# Mutating a minibinder against a flavobacterial NlpE N-terminal domain-containing protein

The target was an NlpE N-terminal domain-containing protein from Flavobacteriia.

Target sequence, possibly a single domain of the protein: MKNQILMLAVAGFVLFSCETKKEESVINPDEKQVVDEHNAKNSLDILGTYKGILPCADCEGIETEITLSKDETYTKKMKYLGKDEKVFEEMGDYTWKEDGNTLVLENINSDIVEYFVSENSLTQLDMEGNKITGDLSGKYILNK

Starting minibinder sequence: QPPYPYYPYPTKNGVNLSEFRYIASRYREEGLTLEEAERLAREKFPYPEFAEAFIEWLRRELQ

Here is the predicted structure of the unmutated complex.
């Protein structure tokens, strides 16, 4: 309880005073919004088919293929190994996030999954758009 | 769209709640008790951490 009183005067003013006053200068959108160098969107050929076996809760794995096409559409095929012999298929559109390194795949039912893009891979991201952590984190990669 | 799964993407630790909901609905259709569902999940899930996450989630959902 006593530590809270001690911290009020210092932390509050430092955090508050830093950022708001400098924003009066002319905002240059080019420097804030444009990251036009060395990202996947402007550097990589992302078209083609990516494959991997993703973790499954109650099956051996999800054999997954994602094909990215030039018209900004994708197809995804999924087979639940050890559970179902069917190949499930979906289609939709992909768009880039502002960072130019993350694809947003949206199917016709408005379900969204995000992927981090590397030279020859897609890495499936979590619900918040962050890399998945924990013991299985390395298993969310699809390779070209 | 197939009923299993529609895919909201996984949580931070790789848990897919859509899969959990689907599995729970199947266990309910089979008439499993909570104890039976927990035992089956530990037997059937390839990743023990997903099995324990499912059991924890299921206990919260069943009230």
């Amino acid at each position: 309880m006593k530590n809270q009183i001690l911290m009020l005067a210092v932390a509050g003013f430092v955090l508050f005073s830093c950022e708001t006053k400098k924003e009066e200068s002319v905002i240059n959108p080019d420097e804030k919004q444009v990251v036009d160098e060395h990202n996947a969107k402007n550097s990589l050929d992302i078209l083609g088919t990516y494959k991997g076996i993703l973790p499954c809760a109650d099956c051996e794995g999800i054999e997954t293929e994602i094909t990215l096409s030039k018209d900004e559409t994708y197809t995804k095929k999924m087979k639940y190994l050890g559970k179902d012999e069917k190949v499930f298929e979906e289609m939709g559109d992909y768009t880039w996030k502002e960072d130019g390194n993350t694809l947003v795949l949206e199917n016709i039912n408005s379900d969204i999954v995000e992927y981090f893009v590397s030279e020859n891979s897609l890495t499936q991201l979590d619900m918040e758009g962050n890399k998945i952590t924990g013991d299985l984190s390395g298993k969310y990669i699809l390779n070209k | 769209q197939p009923p299993y799964p529609y895919y909201p993407y996984p949580t931070k630790n790789g848990v897919n709640l859509s899969e959990f909901r689907y599995i729970a609905s199947r266990y309910r259709e089979e008439g499993l008790t909570l104890e039976e569902a927990e035992r089956l999940a530990r037997e059937k899930f390839p990743y023990p951490e997903f099995a324990e996450a499912f059991i924890e989630w299921l206990r919260r959902e069943l009230q």

All structures and binding effects described here were computed, and none was measured.

Round 1. The double mutation E49L/F50Y was predicted to be advantageous and became the running best. In the binder's third helix, Glu49 had sat near the like charge of target Asp135, which the neutral Leu49 only grazed. Tyr50 lay against target Pro55, Cys56, Ala57 and Leu136, just as the phenylalanine had, while binder Phe20 lost contact with target Ala57. Relief of charge repulsion may have helped, but its effect could not be separated from that of the added hydroxyl.

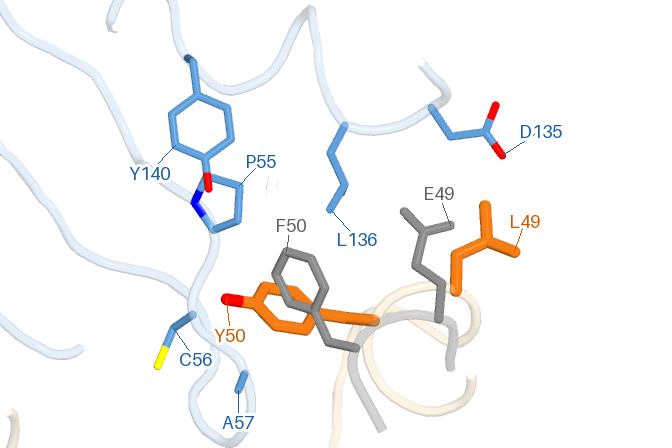
E49L/F50Y, with old side chains in gray, new ones in orange, and target Pro55, Cys56, Ala57, Asp135, Leu136 and Tyr140 in blue. In every panel, a dashed line is a polar contact in that particular model; the description keeps to bonds found in a majority of the models.

Round 2. K12P/E19G was predicted to be damaging and was dropped. Lys12, in a binder loop, had shared a backbone hydrogen bond with target Thr133, and Glu19, in the first helix, had rested on target Ala57 and hydrogen-bonded to its backbone. The binder now docked differently, with Pro12 finding no consistent partner and Gly19 merely brushing target Met127. Proline lacks an amide hydrogen and glycine a side chain, so either mutation could have removed an anchor.

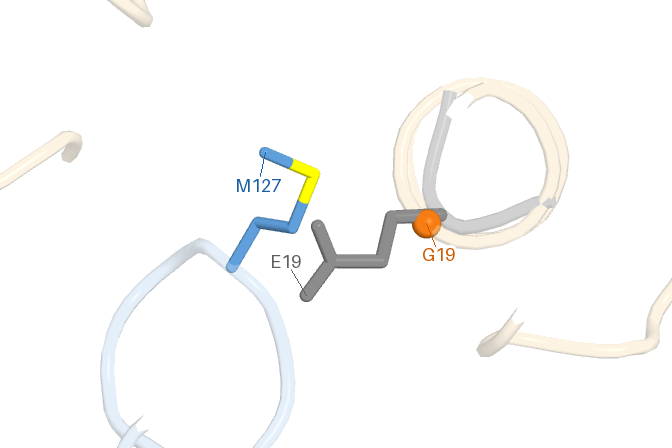
E19G near target Met127, with the old binder laid onto the new pose.

Round 3. The prediction for P3V/Y50F was also damaging, and the running best stood. Binder Pro3 had leaned on target Tyr80 and Phe88, whereas Val3 made no lasting contact. Phe50 kept the tyrosine's partners, but the binder shifted, bringing its Tyr6 onto target Met78 and its Phe20 back onto target Ala57. The cost could have come from losing the rigid proline, the hydroxyl at position 50, or both.

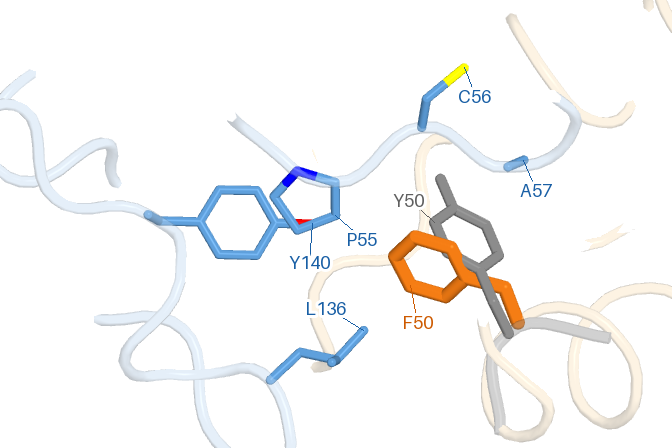
Y50F beside target Pro55, Cys56, Ala57, Leu136 and Tyr140.

Round 4. Y4N, in the binder's N-terminal loop, was predicted to be advantageous and was carried forward. Tyr4 had hydrogen-bonded to target Asp58 and Lys83 while touching Tyr80. The smaller Asn4 bonded to target Tyr80 instead and nestled against both that ring and Phe88. Nearby, binder Tyr6 reached target Lys83, and binder Tyr7 gained a hydrogen bond to target Lys76 and contact with Met78, although binder Tyr9 left target Ile112. The shorter side chain probably let the neighbouring loop residues settle better.

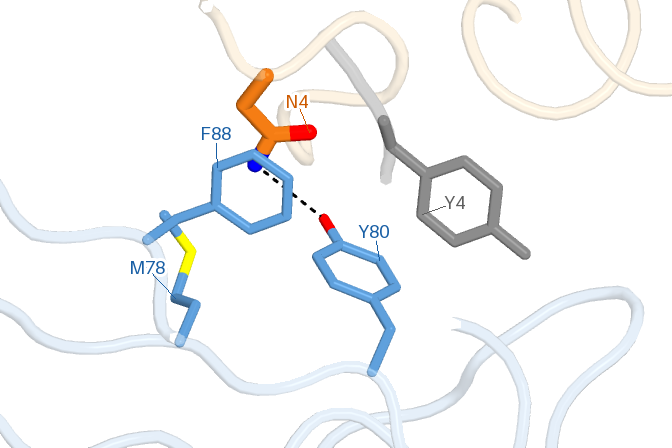
Y4N with target Met78, Tyr80 and Phe88, the old binder superposed on the new pose.

Round 5. G14F was predicted to be severely damaging and was discarded. The backbone of Gly14, in a binder loop, had hydrogen-bonded to target Tyr140. With phenylalanine there, the binder took up another orientation, the bond was gone, and the ring lay on target Ile62. The original arrangement may have had no room for a side chain, or may have needed a backbone conformation that glycine adopts most easily.

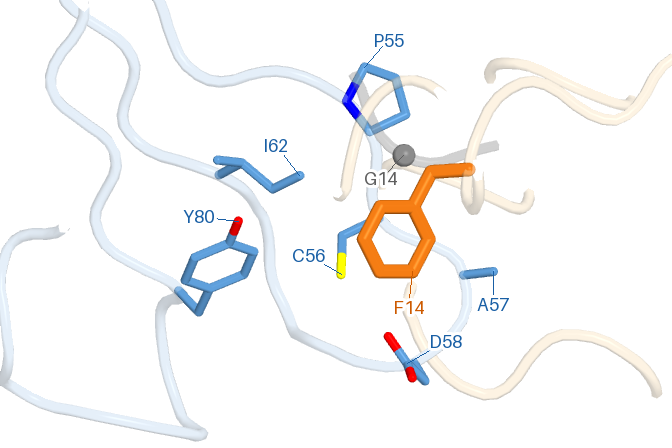
G14F among target Pro55, Cys56, Ala57, Asp58, Ile62 and Tyr80, with the old binder overlaid on the new pose.

Round 6. Y47F/L49E came out as advantageous in the prediction and became the running best. Binder Tyr47, in the loop before the third helix, had contacted target Pro55 and Leu136. Phe47 kept target Pro55 and exchanged Leu136 for Glu60, Gly61 and Lys139, perhaps because the ring could sit differently without its hydroxyl. Binder Glu49 touched target Asp135, as the leucine had, and also Leu136. Neither mutation was tested alone, but glutamate at position 49 was evidently compatible with an improvement.

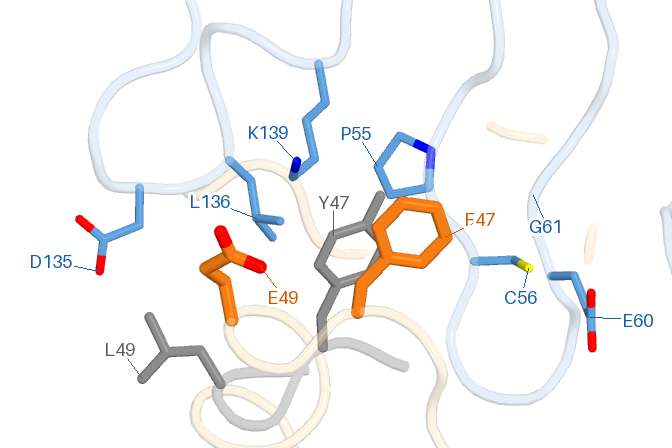
Y47F/L49E with target Pro55, Cys56, Glu60, Gly61, Asp135, Leu136 and Lys139.

Round 7. G14L was predicted to be strongly damaging, so the glycine stayed. Binder Leu14 pressed against target Asp126, Ile132 and Tyr140, but in a different binding mode that lacked the glycine's backbone hydrogen bond to Tyr140. Leucine is ordinarily a good partner for isoleucine and tyrosine, yet here the new packing apparently did not make up for the lost geometry.

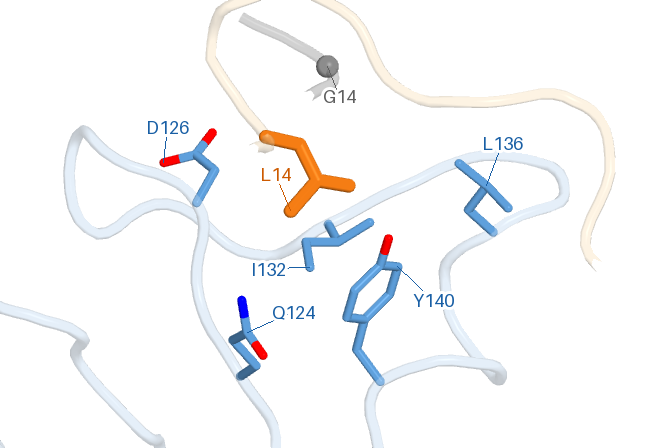
G14L with target Gln124, Asp126, Ile132, Leu136 and Tyr140, the old binder laid onto the new pose.

Round 8. At the same position, G14M was predicted to be damaging and was not kept. Binder Met14 spread across target Gln124, Leu125, Asp126, Ile132 and Tyr140, again in an altered pose without the backbone hydrogen bond. The flexibility of methionine might explain why the penalty was smaller than with leucine or phenylalanine.

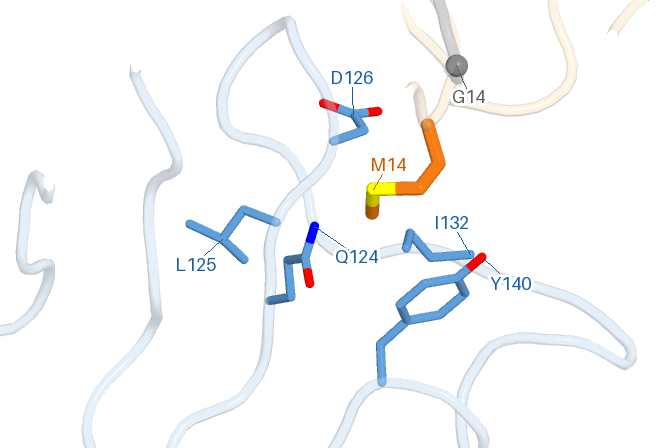
G14M with target Gln124, Leu125, Asp126, Ile132 and Tyr140, the old binder superposed on the new pose.

Round 9. The loop mutation F45L was predicted to be highly damaging and was set aside. Binder Leu45 touched target Ala57 and Asp58, as Phe45 had. Elsewhere, binder Pro8 lost its packing against target Leu54, and binder Glu19 against target Cys56, while binder Asn4 gained target Phe88 and binder Tyr9 touched and hydrogen-bonded to target Asp111. These exchanges did not readily explain so large a penalty, although the particular shape of the phenyl ring may have mattered.

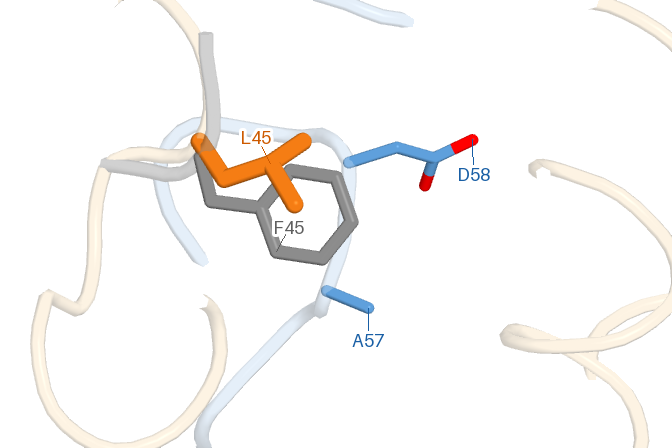
F45L next to target Ala57 and Asp58.

Round 10. P46L was likewise predicted to be highly damaging, leaving the running best unchanged. Binder Pro46 had covered target Cys59 and Glu60, of which leucine retained only Glu60. The adjacent binder Phe47 came away from target Glu60 and Gly61, and binder Pro8 from target Leu54, though binder Asn4 gained contact with target Tyr80. Proline restricts its own backbone, and plausibly held this loop so that Phe47 could reach its partners.

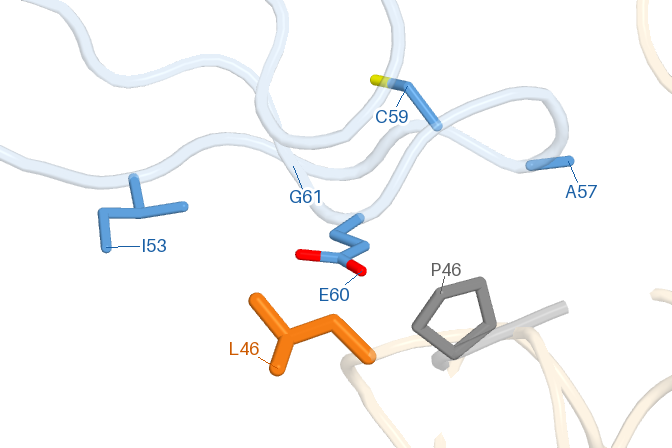
P46L with target Ile53, Ala57, Cys59, Glu60 and Gly61.

Round 11. For G14R the predicted effect was severely damaging, and the mutation was dropped. The binder again sat differently, with the backbone hydrogen bond to target Tyr140 lost and Arg14 only skimming target Met127. A charged residue had now displaced the binder as the hydrophobic ones had, which pointed to size or backbone geometry more than polarity.

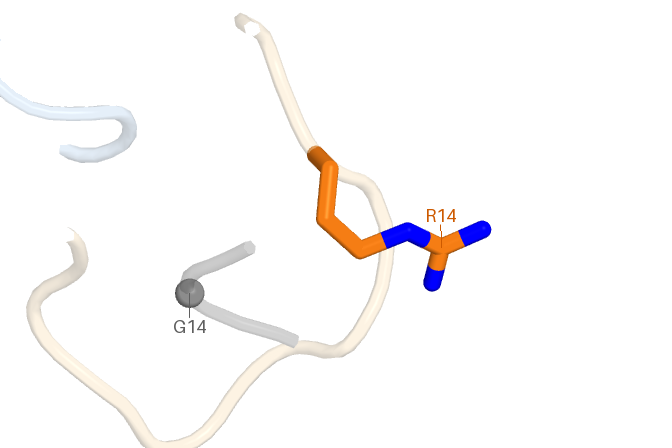
G14R, with the old binder laid onto the new pose and no target residue near enough to draw.

Round 12. P46R/Y50N was predicted to be strongly damaging and went no further. In a rearranged complex, binder Arg46 formed a main-chain hydrogen bond with target Ala57 in place of the proline's contacts with Cys59 and Glu60. Binder Asn50 had no stable partner, whereas the tyrosine had covered target Pro55, Cys56, Ala57 and Leu136. A small amide probably suited that largely nonpolar patch poorly, but replacing Pro46 alone had already been costly, so the blame could not be divided.

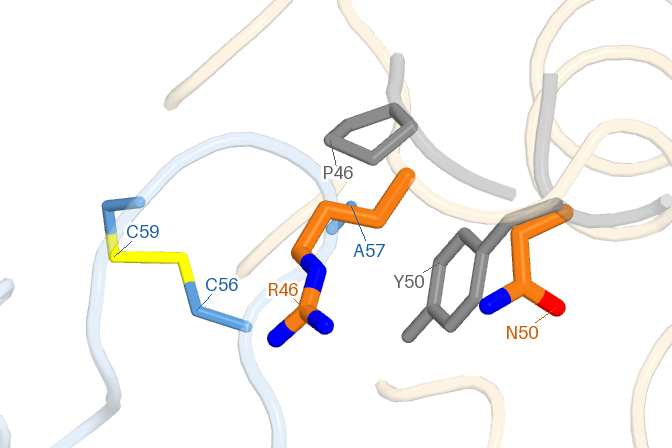
P46R/Y50N with target Cys56, Ala57 and Cys59, the old binder overlaid on the new pose.

Round 13. P5V/Y6F was predicted to be advantageous and took over as the running best. Binder Pro5 had made no persistent contact, but Val5 lay against target Tyr80 and Phe88, a reasonable setting for a branched hydrocarbon. Binder Phe6 kept the backbone hydrogen bond to target Tyr80 while giving up the tyrosine's packing against Tyr80 and Lys83 and its bond to Lys83. That lysine now bonded to the backbone of binder Asn4. The valine's packing was a plausible source of the gain, though neither mutation was isolated.

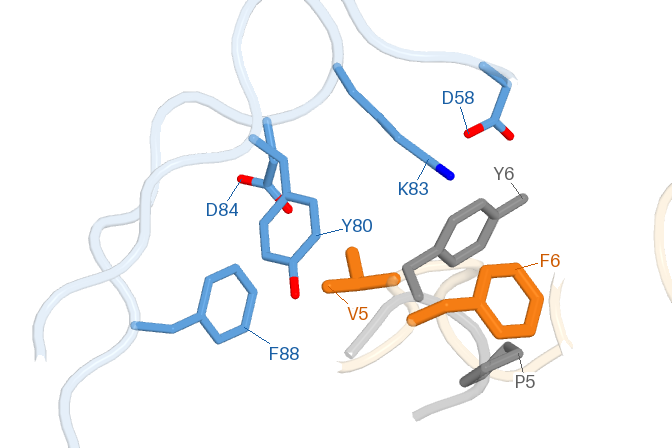
P5V/Y6F with target Asp58, Tyr80, Lys83, Asp84 and Phe88.

Round 14. K12N was predicted to be tolerated, with essentially no change, and the running best kept its lysine. Binder Asn12 preserved the main-chain hydrogen bond with target Thr133 and added side-chain bonds to target Asp126, Thr133 and the backbone of Lys131. These brought no clear benefit, possibly because polar groups must give up bonds to water in order to pair with each other.

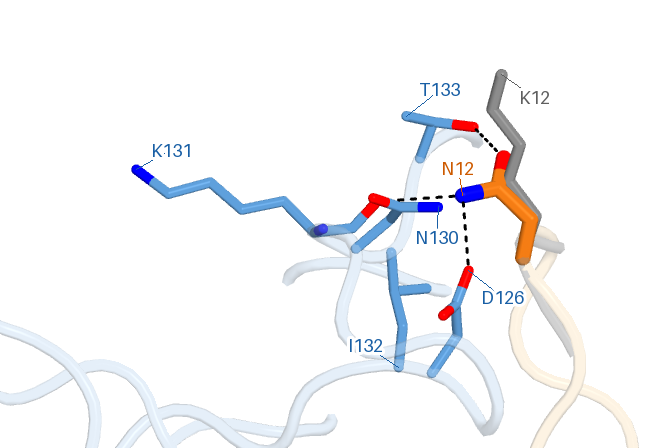
K12N with target Asp126, Asn130, Lys131, Ile132 and Thr133.

Round 15. A damaging effect was predicted for F6L, so phenylalanine was retained. Binder Leu6 kept the backbone bond to target Tyr80 and added packing against Tyr80 and Lys83. Binder Pro2 also reached target Met78 and Tyr80, and binder Pro3 reached target Phe88. However, binder Val5 left target Tyr80 and Phe88, and binder Asn4 lost its backbone bond to target Lys83. The leucine seemed to have gained its contacts at the expense of more useful ones next door.

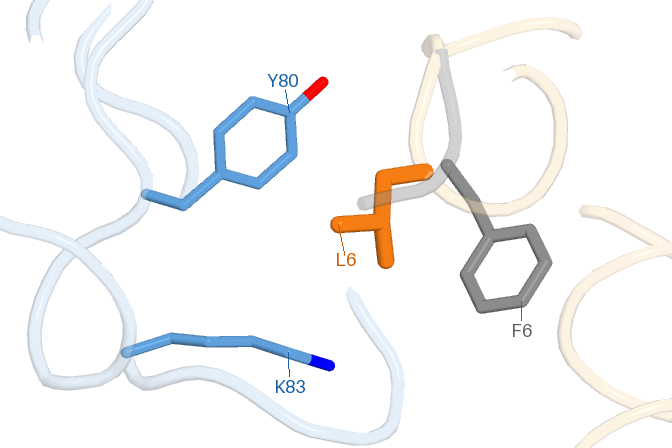
F6L beside target Tyr80 and Lys83.

Round 16. P8H/F45M was predicted to be severely damaging and was discarded. Binder Pro8 had sat against the hydrophobic target residues Leu54, Ile62 and Met78, with its backbone bonded to Gln124. The more polar His8 instead touched and hydrogen-bonded to target Tyr140, while binder Met45 kept the phenylalanine's contact with target Ala57. As the binder shifted, its Ile23 met target Ala57 and Asp58, its Asn4 lost the bond to target Lys83, and its Tyr7 lost the bond to target Lys76 and packing against Glu90. Unseating position 8 probably hurt, but replacing Phe45 alone had also been costly.

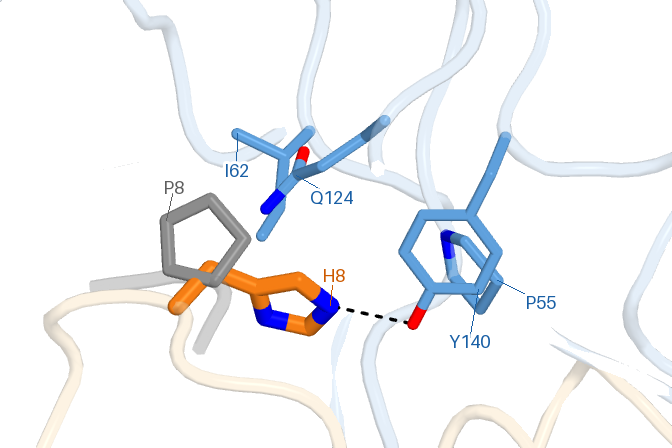
P8H with target Pro55, Ile62, Gln124 and Tyr140, the old binder superposed on the new pose.

Round 17. E19R/F45Y was predicted to be highly damaging, and the running best stood. Binder Glu19 had contacted target Cys56 and Ala57 and hydrogen-bonded to the Ala57 backbone, despite lying near the like charge of Asp58. Binder Phe45 had rested on the same alanine. Although arginine might in principle complement the aspartate, the variant could not be placed reliably on the target, so no new contacts were available to explain the result or to separate the two mutations.

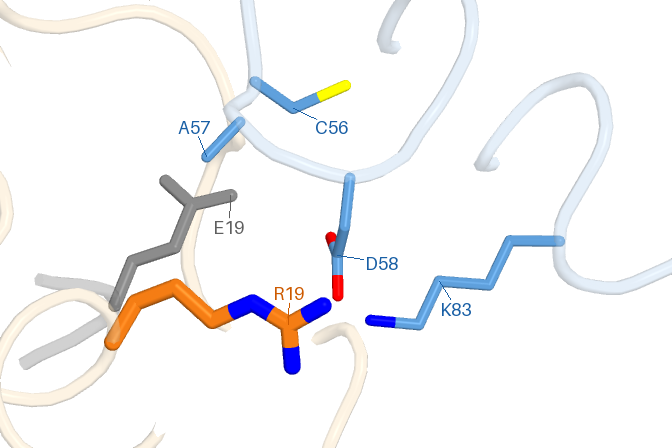
E19R with target Cys56, Ala57, Asp58 and Lys83, the variant laid onto the earlier design's pose.

The best design overall came from round 13 and carried Y4N/P5V/Y6F/Y47F/F50Y, position 49 having returned to glutamate. It was predicted to be far better than the starting design, and its interface was modelled with confidence.

Final sequence: QPPNVFYPYPTKNGVNLSEFRYIASRYREEGLTLEEAERLAREKFPFPEYAEAFIEWLRRELQ

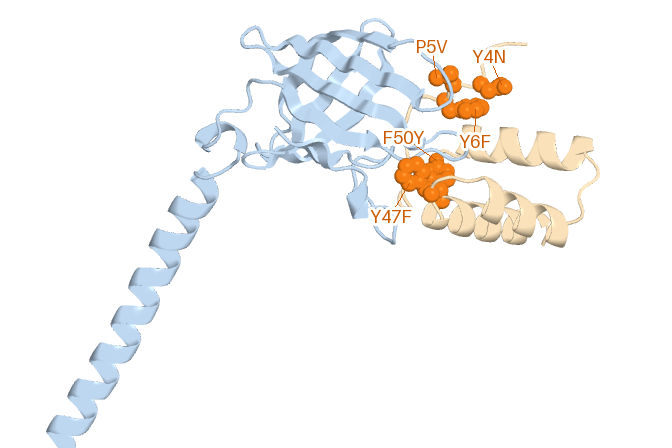
The whole final complex, with the target in pale blue, the binder in pale orange, and side chains that differ from the start as orange spheres.

For this target, the predictions favored a binder whose N-terminal loop combined hydrophobic packing with backbone hydrogen bonds. Asparagine was preferred to tyrosine at binder position 4, followed by Val5 against target Tyr80 and Phe88, and by phenylalanine over leucine at position 6. Binder Tyr7 supplied hydrogen bonds to target Lys76 and Glu90, and the compact, nonpolar Pro8 fitted against target Leu54, Ile62 and Met78. The backbones of binder Pro10, Lys12 and Gly14 bonded to target Met127, Thr133 and Tyr140, respectively. Position 12 accepted lysine or asparagine, whereas position 14 favored glycine over every replacement tried.

Around the target segment from Pro55 to Gly61, the predictions favored rings on the binder: Phe45, a rigid Pro46, Phe47 and Tyr50. Binder Glu19 bonded to the backbone of target Ala57, and binder Glu49 formed a salt bridge with target Lys139. The preferences at binder positions 5, 8, 19, 47, 49 and 50 rested on paired mutations and were less certain, and positions 7 and 10 were never varied. The clearest things to avoid, by these predictions, were a large side chain at position 14, leucine at 45 or 46, and new contacts gained by displacing the backbone hydrogen bonds already in place.